Engineer: Which surface of the target does this binder cover? The target is the methyltransferase type 11 domain-containing protein from Pseudomonadota, and the binder is a 65-residue minibinder.

Target sequence: MARVVRPGGRLVLAVWTPDGNVFGMFKVIKQYMPKPEGQPPASPFAWGNTERLMELLGDAFELRFERGTSYYREPDAKAAWRTFVEGYGPVQTLAGKLDAERRNRFESDFVAFHEEFQDELGITVPRDYLIVQGVRR
Starting binder sequence: REVDELVILQPGMPNDDFLREVAASDNPRVFVLDERGRMTRIDPADAERYARSLDYILIIMRYPD

Structure prediction before any mutation:
């Protein structure tokens, strides 16, 4: 990243925080994915740690951090399952590859994750994120 | 080869204002990055479609004039 951006140039990162609900949802999905042999590749989703970003980028960039929360809303948790199985490629593909028993468990676990965010009006999932802005020294 | 601005968006980020700025930008290069680290250049006009997909990290590079 540092060598790509000109001195005086800008870097902008928009990342989900690793302790947030996006990461929690992906943990559910990963339980049903084929496991690679050996060490898995480092995830880009791990970039949401400000101390890690300062270590990686702070020498090359003057950094500024802003936090925010995005909200994912559906009428209920089963609607979230339909949205993801019908429109999110990794979930759609995974659900299509699983046998019926494993697909039903995947759906049940996915629904159970989202039901923890149920209120009187539906589900509201807070999704914490980090905006990183840097100017190349 | 160096860029004036590098933007990286993880999948599903709220990005409506940013995507509007990309559409207005002069000479952008747009890429998507999958889970395995494979980077593919895409037409900037398709950036919104890929940004709505939760499969990809969206990478935008802007070069000096």
């Amino acid at each position: 990243m540092a060598r790509v951006v000109r001195p005086g140039g800008r870097l902008v990162l928009a990342v989900w925080t690793p302790d947030g609900n996006v990461f929690g949802m992906f943990k559910v999905i990963k339980q049903y994915m084929p496991k690679p042999e050996g060490q898995p590749p480092a995830s880009p989703f791990a970039w949401g740690n400000t101390e890690r970003l300062m270590e990686l980028l702070g020498d090359a960039f003057e950094l500024r951090f802003e936090r925010g929360t995005s909200y994912y809303r559906e009428p209920d948790a089963k609607a979230a399952w339909r949205t993801f199985v019908e429109g999110y490629g990794p979930v759609q593909t995974l659900a299509g590859k699983l046998d019926a028993e494993r697909r039903n468990r995947f759906e049940s676990d996915f629904v159970a994750f989202h039901e923890e965010f149920q209120d009187e009006l539906g589900i509201t999932v807070p999704r914490d994120y980090l905006i990183v802005q840097g100017v190349r020294r | 080869r160096e860029v004036d601005e590098l933007v990286i968006l993880q999948p599903g980020m709220p990005n409506d204002d940013f995507l509007r700025e990309v559409a207005a930008s002069d000479n952008p290069r747009v890429f998507v990055l999958d889970e395995r680290g494979r980077m593919t250049r895409i037409d900037p006009a398709d950036a919104e479609r890929y940004a709505r997909s939760l499969d990809y990290i969206l990478i935008i590079m802007r070069y000096p004039d």

Analyst: Mostly one exposed strand, the target's Gly9 to Trp16, with the segment leading into it. The binder's first strand, Asp4 to Leu9, lies alongside and pairs with it backbone to backbone. At one end sit the target's positively charged Arg6 and Arg10. Further along, the surface turns greasy, with Val12, Leu13, Ala14 and Trp16, and Tyr129 nearby. A separate loop, Tyr88 to Pro90, meets the binder around Leu54 and Asp55. All the structures and binding effects discussed here are computed estimates, and only experiments could confirm them.

Engineer: Start at that separate loop. What does the mutation Asp55 to Trp do?

Analyst: Asp55's side chain hydrogen-bonds to the backbone of the target's Gly89, and the residue rests on Pro90. By the model, the mutant is about as likely to bind as the starting design, which remains the current lead. Trp55 gains broad contact with the target's Phe26, Ile29, Met33, Tyr88 and Pro90, and hydrogen-bonds to Tyr88. However, binder residues Ile8, Gln10 and Ile57 lose contacts elsewhere, which may offset the gain.

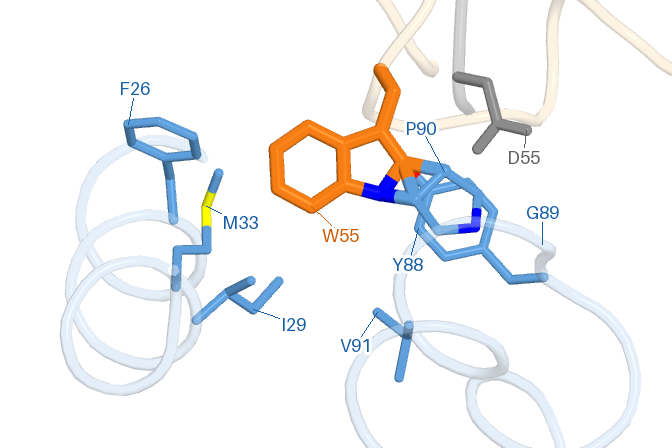
Asp55 to Trp, with the old side chain in gray, the new one in orange and target residues including Phe26, Met33, Tyr88 and Pro90 in blue. Only one of the repeated predictions is pictured each time, with dashes for its possible hydrogen bonds; the description keeps to bonds found in a majority of the models.

Engineer: Now two mutations near the start of the binder: Glu2 to Gln and Met13 to Val.

Analyst: Glu2 lies against the target's Arg6, while Met13 covers Ala14, Val15, Trp16 and Tyr129. This mutant is more likely to bind, by the model, and becomes the current lead. Gln2 now hydrogen-bonds through its side chain to the backbone of Arg3 and touches Val4 as well as Arg6. Val13 keeps all of Met13's contacts with a smaller side chain. The neutral amide may suit position 2 better than a charge, but the two mutations aren't separated.

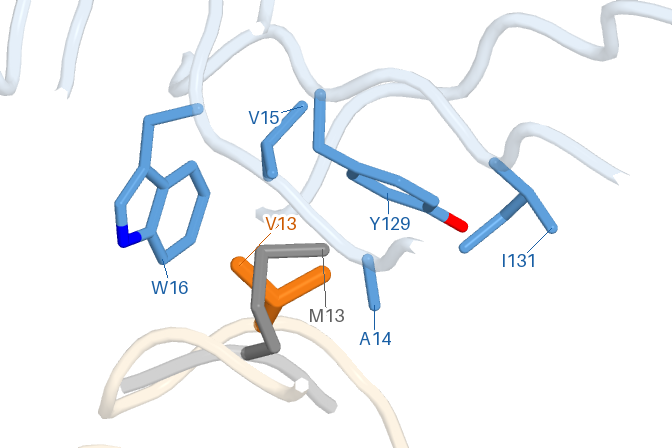
Met13 to Val, beside the target's Ala14, Val15, Trp16, Tyr129 and Ile131.

Engineer: With Gln2 and Val13 in place, what about Pro14 to Glu plus Leu54 to Arg?

Analyst: Pro14 sits on the target's Ser70 and Tyr129, and Leu54 on Tyr88. The pair is predicted to destabilize the complex, so the lead is unchanged. Glu14 keeps only a faint touch on Ser70 and Tyr129. Arg54 comes near the target's Arg127, where two positive charges would repel each other, a plausible part of the loss. The binder's Asp4 also loses its salt bridge with Arg6.

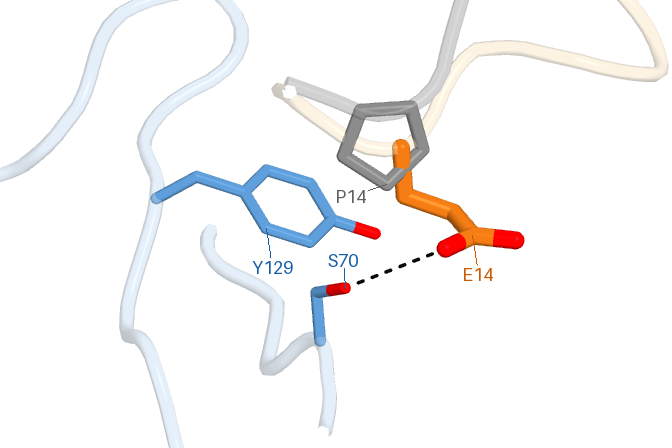
Pro14 to Glu, with the target's Ser70 and Tyr129.

Engineer: Does Leu54 to Arg behave differently in other company, with Arg41 to Glu and Asp55 to Asn?

Analyst: Arg41 has no steady contact with the target; Leu54 rests on Tyr88, and Asp55's side chain hydrogen-bonds to Gly89's backbone. Together, the three mutations are predicted to stabilize the complex, and all are carried forward. Asn55 now reaches the backbone of both Gly87 and Gly89, perhaps because an amide suits exposed backbone. Arg54 only grazes Tyr88, and Glu41 still touches nothing steadily. No single change can take the credit, but Arg54 is evidently tolerable here.

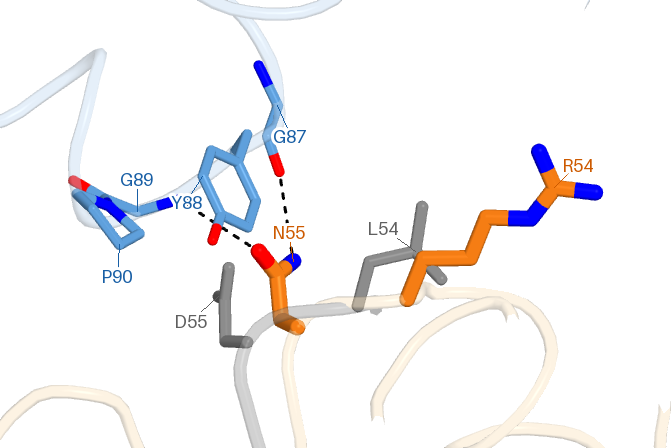
Asp55 to Asn and Leu54 to Arg, near the target's Gly87, Tyr88, Gly89 and Pro90.

Engineer: Back to the first strand. Try Asp4 to Leu with Pro11 to Ile.

Analyst: Asp4 forms a salt bridge with the target's Arg6 and pairs with Arg10 through its backbone. Pro11 makes a backbone hydrogen bond to Trp16. The mutant is far less likely to bind, by the model, and is set aside. Both backbone links survive, and Leu4 still touches Arg6, but the salt bridge is gone. Losing the negative charge opposite Arg6 probably hurts, though the share due to Ile11 is unknown.

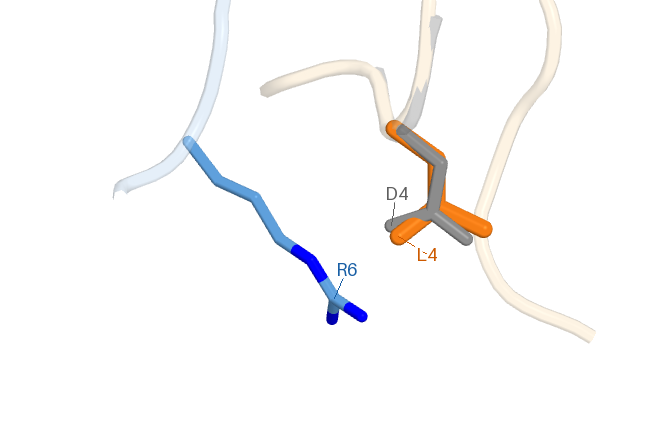
Asp4 to Leu, facing the target's Arg6.

Engineer: And Leu9 to Glu with Gln10 to Leu, at the end of that strand?

Analyst: Leu9 lightly touches the target's Ala14. Gln10 does more: its backbone pairs with Ala14, its side chain hydrogen-bonds to the backbone of Trp16 and Pro44, and it rests on Val15 and Trp16. The double mutant is predicted to destabilize the complex severely, and the lead stands. The model can't settle on a placement for it, so there are no new contacts to read. The swap puts a charge beside a greasy patch and removes a polar side chain that was bonding, which may be why.

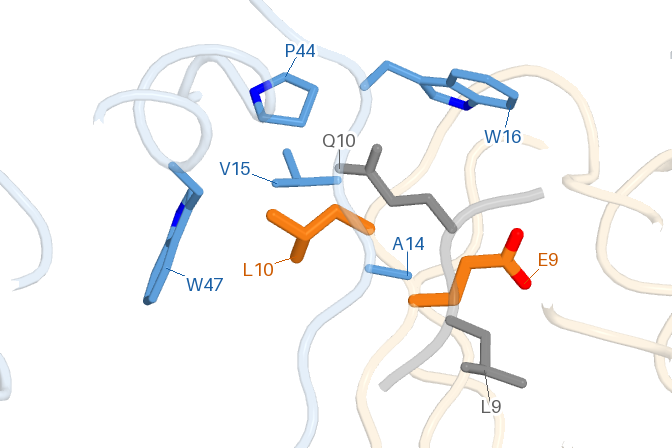
Gln10 to Leu and Leu9 to Glu, with the target's Ala14, Val15, Trp16, Pro44 and Trp47.

Engineer: What if Gln10 stays polar, as in Gln10 to Glu, alongside Val13 to His?

Analyst: Gln10 has the bonds just described, and Val13 lies on Ala14, Val15, Trp16 and Tyr129. This mutant is less likely to bind, by the model, so neither mutation is kept. Glu10 retains its bond to Trp16's backbone but loses the one to Pro44. His13 keeps Ala14 and Tyr129 but leaves Val15 and Trp16. A more polar ring seems a poorer match for that greasy surface, although Glu10 may share the blame.

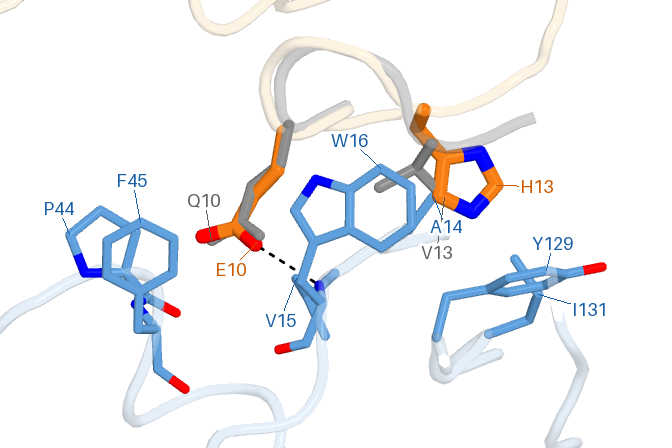
Gln10 to Glu and Val13 to His, around the target's Ala14, Val15, Trp16, Pro44 and Tyr129.

Engineer: Next, Gln2 back to Glu, together with Pro11 to Phe.

Analyst: Gln2 hydrogen-bonds to Arg3's backbone and lies against Val4 and Arg6; Pro11 has its backbone bond to Trp16. The pair is predicted to destabilize the complex by a wide margin, and the current lead holds. Glu2 keeps only Arg6. Phe11 retains the backbone bond and adds contact with Tyr88. Losing the amide's bond may matter at position 2, but the bulkier residue 11 could be equally responsible.

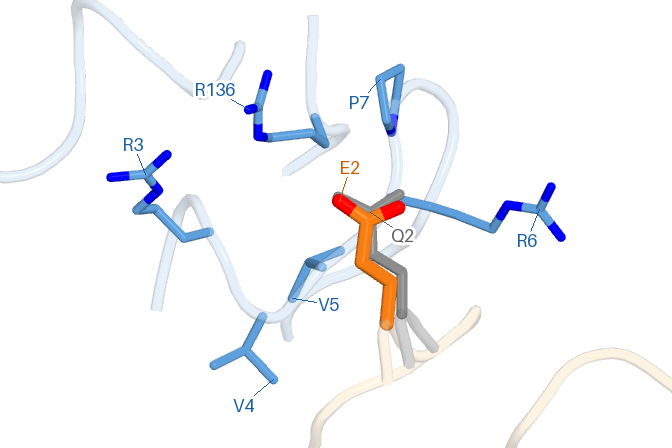
Gln2 to Glu, with the target's Arg3, Val4, Arg6 and Arg136 among the residues drawn.

Engineer: Would larger aromatics help? Consider Gln2 to Trp, Val7 to Phe and Phe18 to Tyr.

Analyst: Gln2 is placed as before, Val7 touches the target's Val12, and Phe18 covers Val12 and Ile131. By the model, this triple mutant is less likely to bind, and the lead doesn't change. Trp2 reaches Val5, Arg6 and Pro7 but gives up the bond to Arg3's backbone. Phe7 still meets Val12, while Tyr18 loses Ile131. Added bulk apparently doesn't repay the lost fit, though which mutation costs most is unclear.

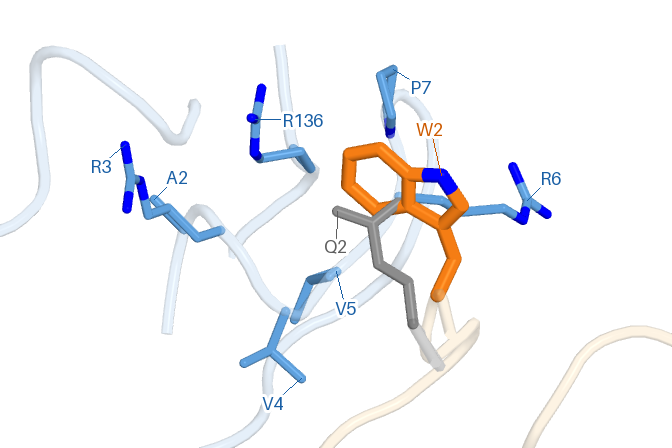
Gln2 to Trp, near the target's Arg3, Val5, Arg6 and Pro7.

Engineer: Two charge changes now: Glu5 to Gln and Glu35 to Lys.

Analyst: Glu5 forms a salt bridge with the target's Arg10 and also rests on it; Glu35 touches Pro90. The predicted binding is essentially level with the current lead, which stays. Gln5 still lies on Arg10 without the salt bridge, and Lys35 still touches Pro90. Contact with the rest of the arginine side chain may make up for the missing charge pair.

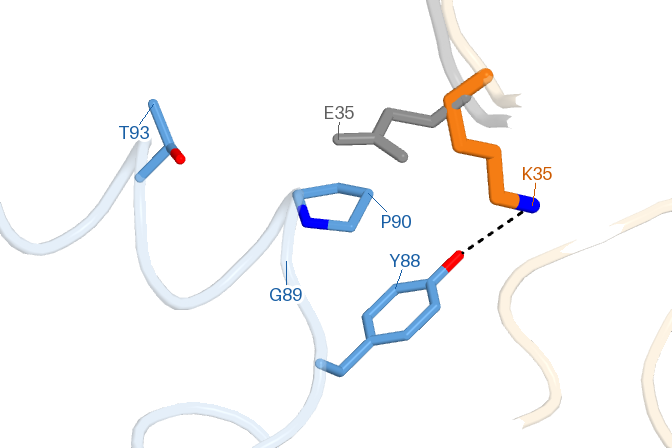
Glu35 to Lys, near the target's Tyr88, Gly89, Pro90 and Thr93.

Engineer: Return to the Tyr88 loop, with Asn55 to Ile and Ile57 to Thr.

Analyst: Asn55's side chain hydrogen-bonds to the backbone of Gly87 and Gly89, and Ile57 has no steady contact with the target. The mutant is predicted to stabilize the complex, so both mutations join the lead. Ile55 gives up those bonds and rests on Pro90 instead, a greasy side chain against a greasy partner, which may help. Arg54 gains a backbone hydrogen bond to Tyr88, while Glu35 leaves Pro90. Thr57 still touches nothing steadily, so its part is unexplained.

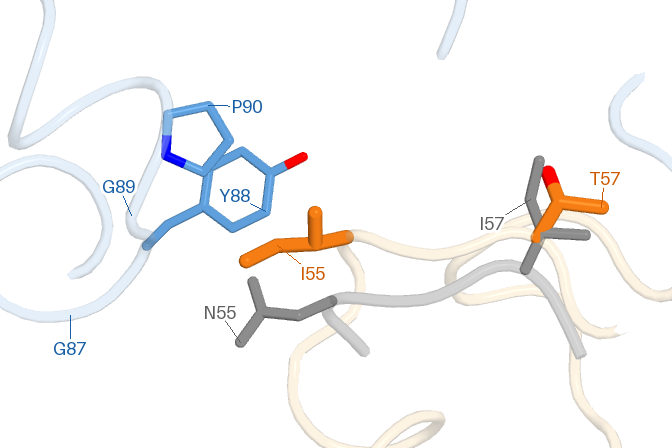
Asn55 to Ile and Ile57 to Thr, beside the target's Gly87, Tyr88, Gly89 and Pro90.

Engineer: What happens if both acids on the first strand go, with Asp4 to Trp and Glu5 to Ala?

Analyst: Asp4 is paired by charge with the target's Arg6, and Glu5 with Arg10. This mutant is far less likely to bind, by the model, and is dropped. No trustworthy placement emerges, so new contacts can't be described. Removing both negative charges opposite two arginines is a reasonable suspect, as is the bulk of Trp4.

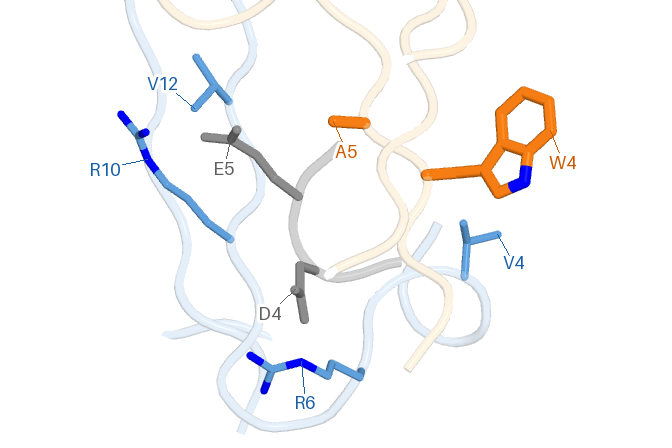
Asp4 to Trp and Glu5 to Ala, laid onto the earlier design's pose, with the target's Val4, Arg6, Arg10 and Val12.

Engineer: A single mutation this time: Leu9 to Val.

Analyst: Leu9 only brushes the target's Ala14. Here the mutant is predicted to stabilize the complex, and because the mutation stands alone, the gain belongs to it. Val9 becomes part of the current lead. It sits firmly on Ala14; the binder's Phe18 now reaches Ala14 too, and Ile55 adds Tyr88, although Arg54 loses its bond there. A smaller side chain probably fits better against the small alanine.

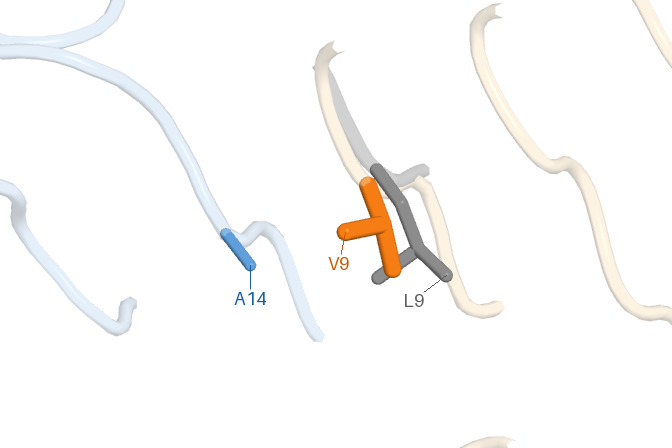
Leu9 to Val, against the target's Ala14.

Engineer: Now Gly12 to Gln with Ile55 back to Asn.

Analyst: Gly12 just grazes the target's Trp16, and Ile55 lies on Tyr88 and Pro90. The pair is predicted to destabilize the complex strongly, leaving the lead as it was. Gln12 makes only slight contact with Trp16 and Arg127. Asn55 regains its bonds to the backbone of Gly87 and Gly89 but loses the greasy contacts. That exchange may be unfavorable, yet it hardly explains so large a drop.

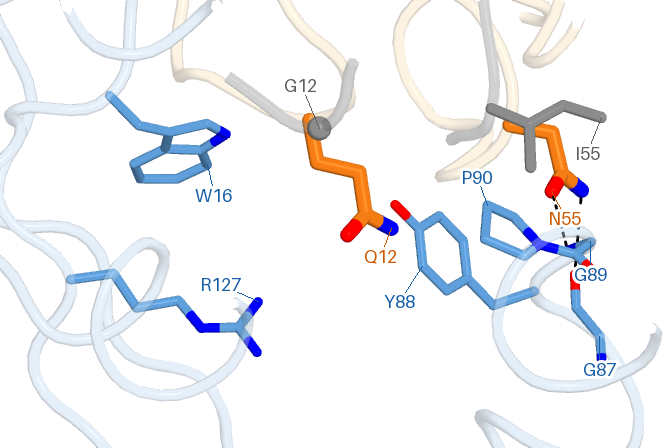
Ile55 to Asn and Gly12 to Gln, with the target's Trp16, Gly87, Tyr88, Pro90 and Arg127.

Engineer: And a residue away from the interface, Glu48 to Leu?

Analyst: Glu48 has no steady contact with the target, and neither does Leu48. Even so, the mutant is less likely to bind, by the model, and Glu48 remains. Phe18 loses Ala14 and Ile55 loses Tyr88, but the contacts don't show how position 48 causes that. A greasy side chain replacing a charged one on the binder's helix may disturb the binder itself.

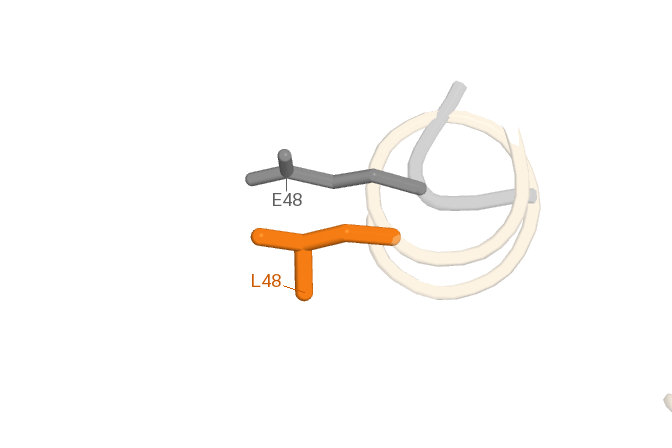
Glu48 to Leu, with no target residue close enough to be drawn.

Engineer: Take Gly12 to Gln and Ile55 to Asn again, adding Glu5 to Leu.

Analyst: Glu5 has its salt bridge with Arg10; Gly12 and Ile55 are placed as before. This time, predicted binding is about equal to the current lead's, which is retained. So adding Leu5 offsets the large loss seen with the other two alone. Leu5 still rests on Arg10, and the binder's Glu21 now forms a salt bridge with that arginine, perhaps replacing the lost charge. Asn55 keeps Tyr88 here as well as its backbone bonds.

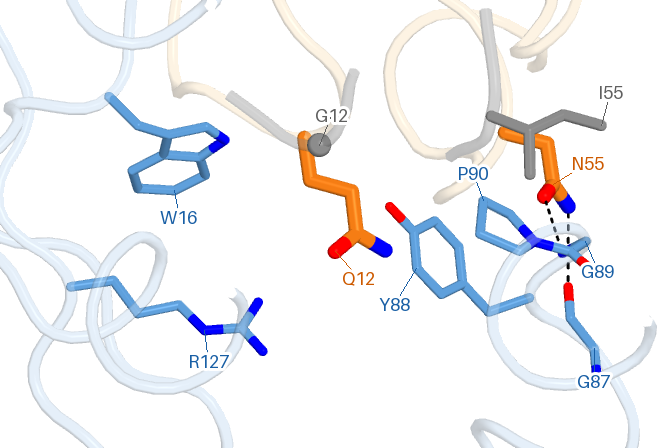
Ile55 to Asn and Gly12 to Gln, near the target's Trp16, Tyr88, Gly89 and Arg127.

Engineer: What about Ile55 to Asn with two helix changes, Asp17 to Gly and Ala45 to Ser?

Analyst: Ile55 covers Tyr88 and Pro90, while Asp17 and Ala45 have no steady target contact. The combination is predicted to destabilize the complex, and the lead is kept. Asn55 bonds to the backbone of Gly87 and Gly89 and keeps Tyr88, but not Pro90. Gly17 and Ser45 touch nothing steadily. Glycine tends to loosen a helix, which could contribute, but the causes can't be separated.

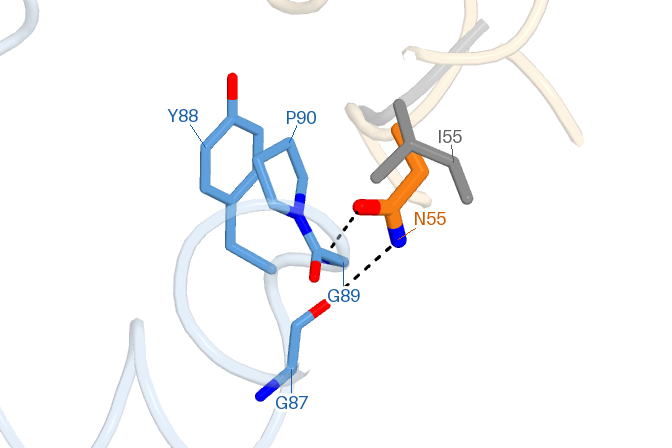
Ile55 to Asn, beside the target's Gly87, Tyr88, Gly89 and Pro90.

Engineer: Ile55 to Asn once more, now with Ser25 to Glu?

Analyst: Ser25 has no steady contact with the target, and Ile55 is on Tyr88 and Pro90. By the model, this mutant is also less likely to bind than the lead, which stands. Asn55 again trades Pro90 for the glycine backbone bonds, and Glu25 remains clear of the target. Losing greasy contact at 55 is a plausible cause, though Glu25 can't be excluded.

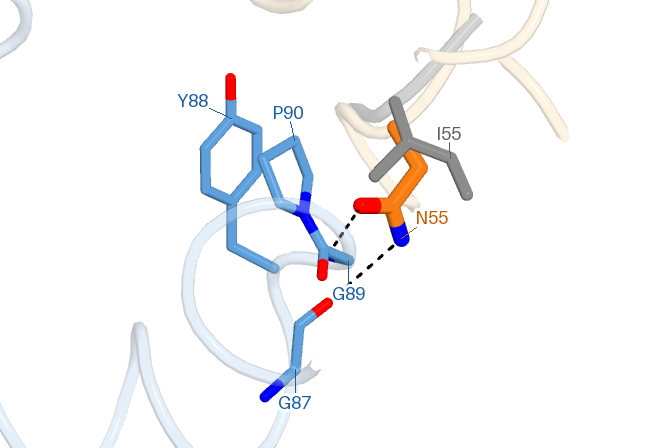
Ile55 to Asn, with the target's Gly87, Tyr88, Gly89 and Pro90.

Engineer: Then Asp4 to Asn, Leu6 to Val and Ile55 to Met.

Analyst: Asp4 holds Arg6 by charge, Leu6 rests on the target's Val5 and Leu11, and Ile55 on Tyr88 and Pro90. The triple mutant is predicted to destabilize the complex, so none of it is adopted. Asn4 keeps the backbone pairing but loses the salt bridge. Val6 keeps Leu6's contacts and adds Met1, whereas Met55 only skims the loop. The lost charge pair is a likely contributor, but not an isolated one.

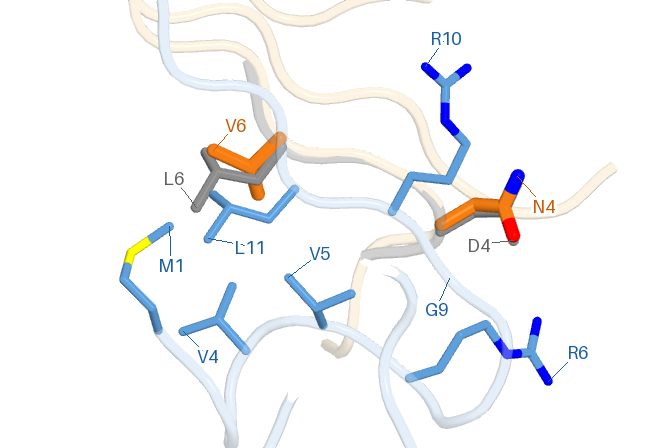
Leu6 to Val and Asp4 to Asn, with the target's Met1, Val5, Arg6, Arg10 and Leu11 among the residues drawn.

Engineer: Which design is the best overall, then?

Analyst: The lead set by Leu9 to Val. It differs from the start by Gln2, Val9, Val13, Glu41, Arg54, Ile55 and Thr57, and is predicted to bind far better.

Final binder sequence: RQVDELVIVQPGVPNDDFLREVAASDNPRVFVLDERGRMTEIDPADAERYARSRIYTLIIMRYPD

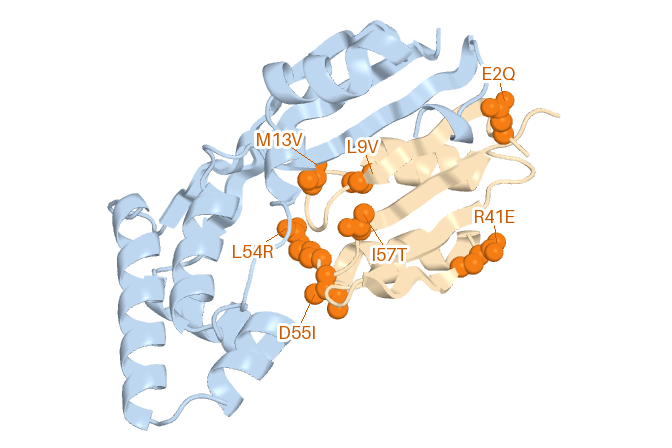
The whole final complex, with the target in pale blue, the binder in pale orange and the side chains that differ from the start as orange spheres.

Engineer: What does this target want from a binder?

Analyst: The predictions favor a strand pairing with the target's Gly9 to Trp16, with side chains matched to each stretch. At position 4, they favor an acid facing Arg6: Leu, Trp and Asn all came out worse, though always alongside other mutations. Position 5 is more forgiving, since Gln and Leu held level in company, provided Arg10 stays covered.

At position 2, Gln looks better than Glu or Trp, again never in isolation. Val at 9 is the clearest lesson, because it was tested alone: a small, greasy side chain suits Ala14. Val at 13 also fits the greasy patch, and Gln at 10 is best left alone, as both replacements tried there were in losing pairs. Pro11 and Pro14 also look worth keeping, with the same caution.

Against the Tyr88 to Pro90 loop, Ile at 55 is favored. Asn there never beat it, and broad contact from Trp brought no gain over the original Asp. What to avoid is charge against the greasy patch, bulk added for its own sake, and the assumption that residues far from the target are free to change: Glu48 to Leu, tested alone, was predicted to weaken binding.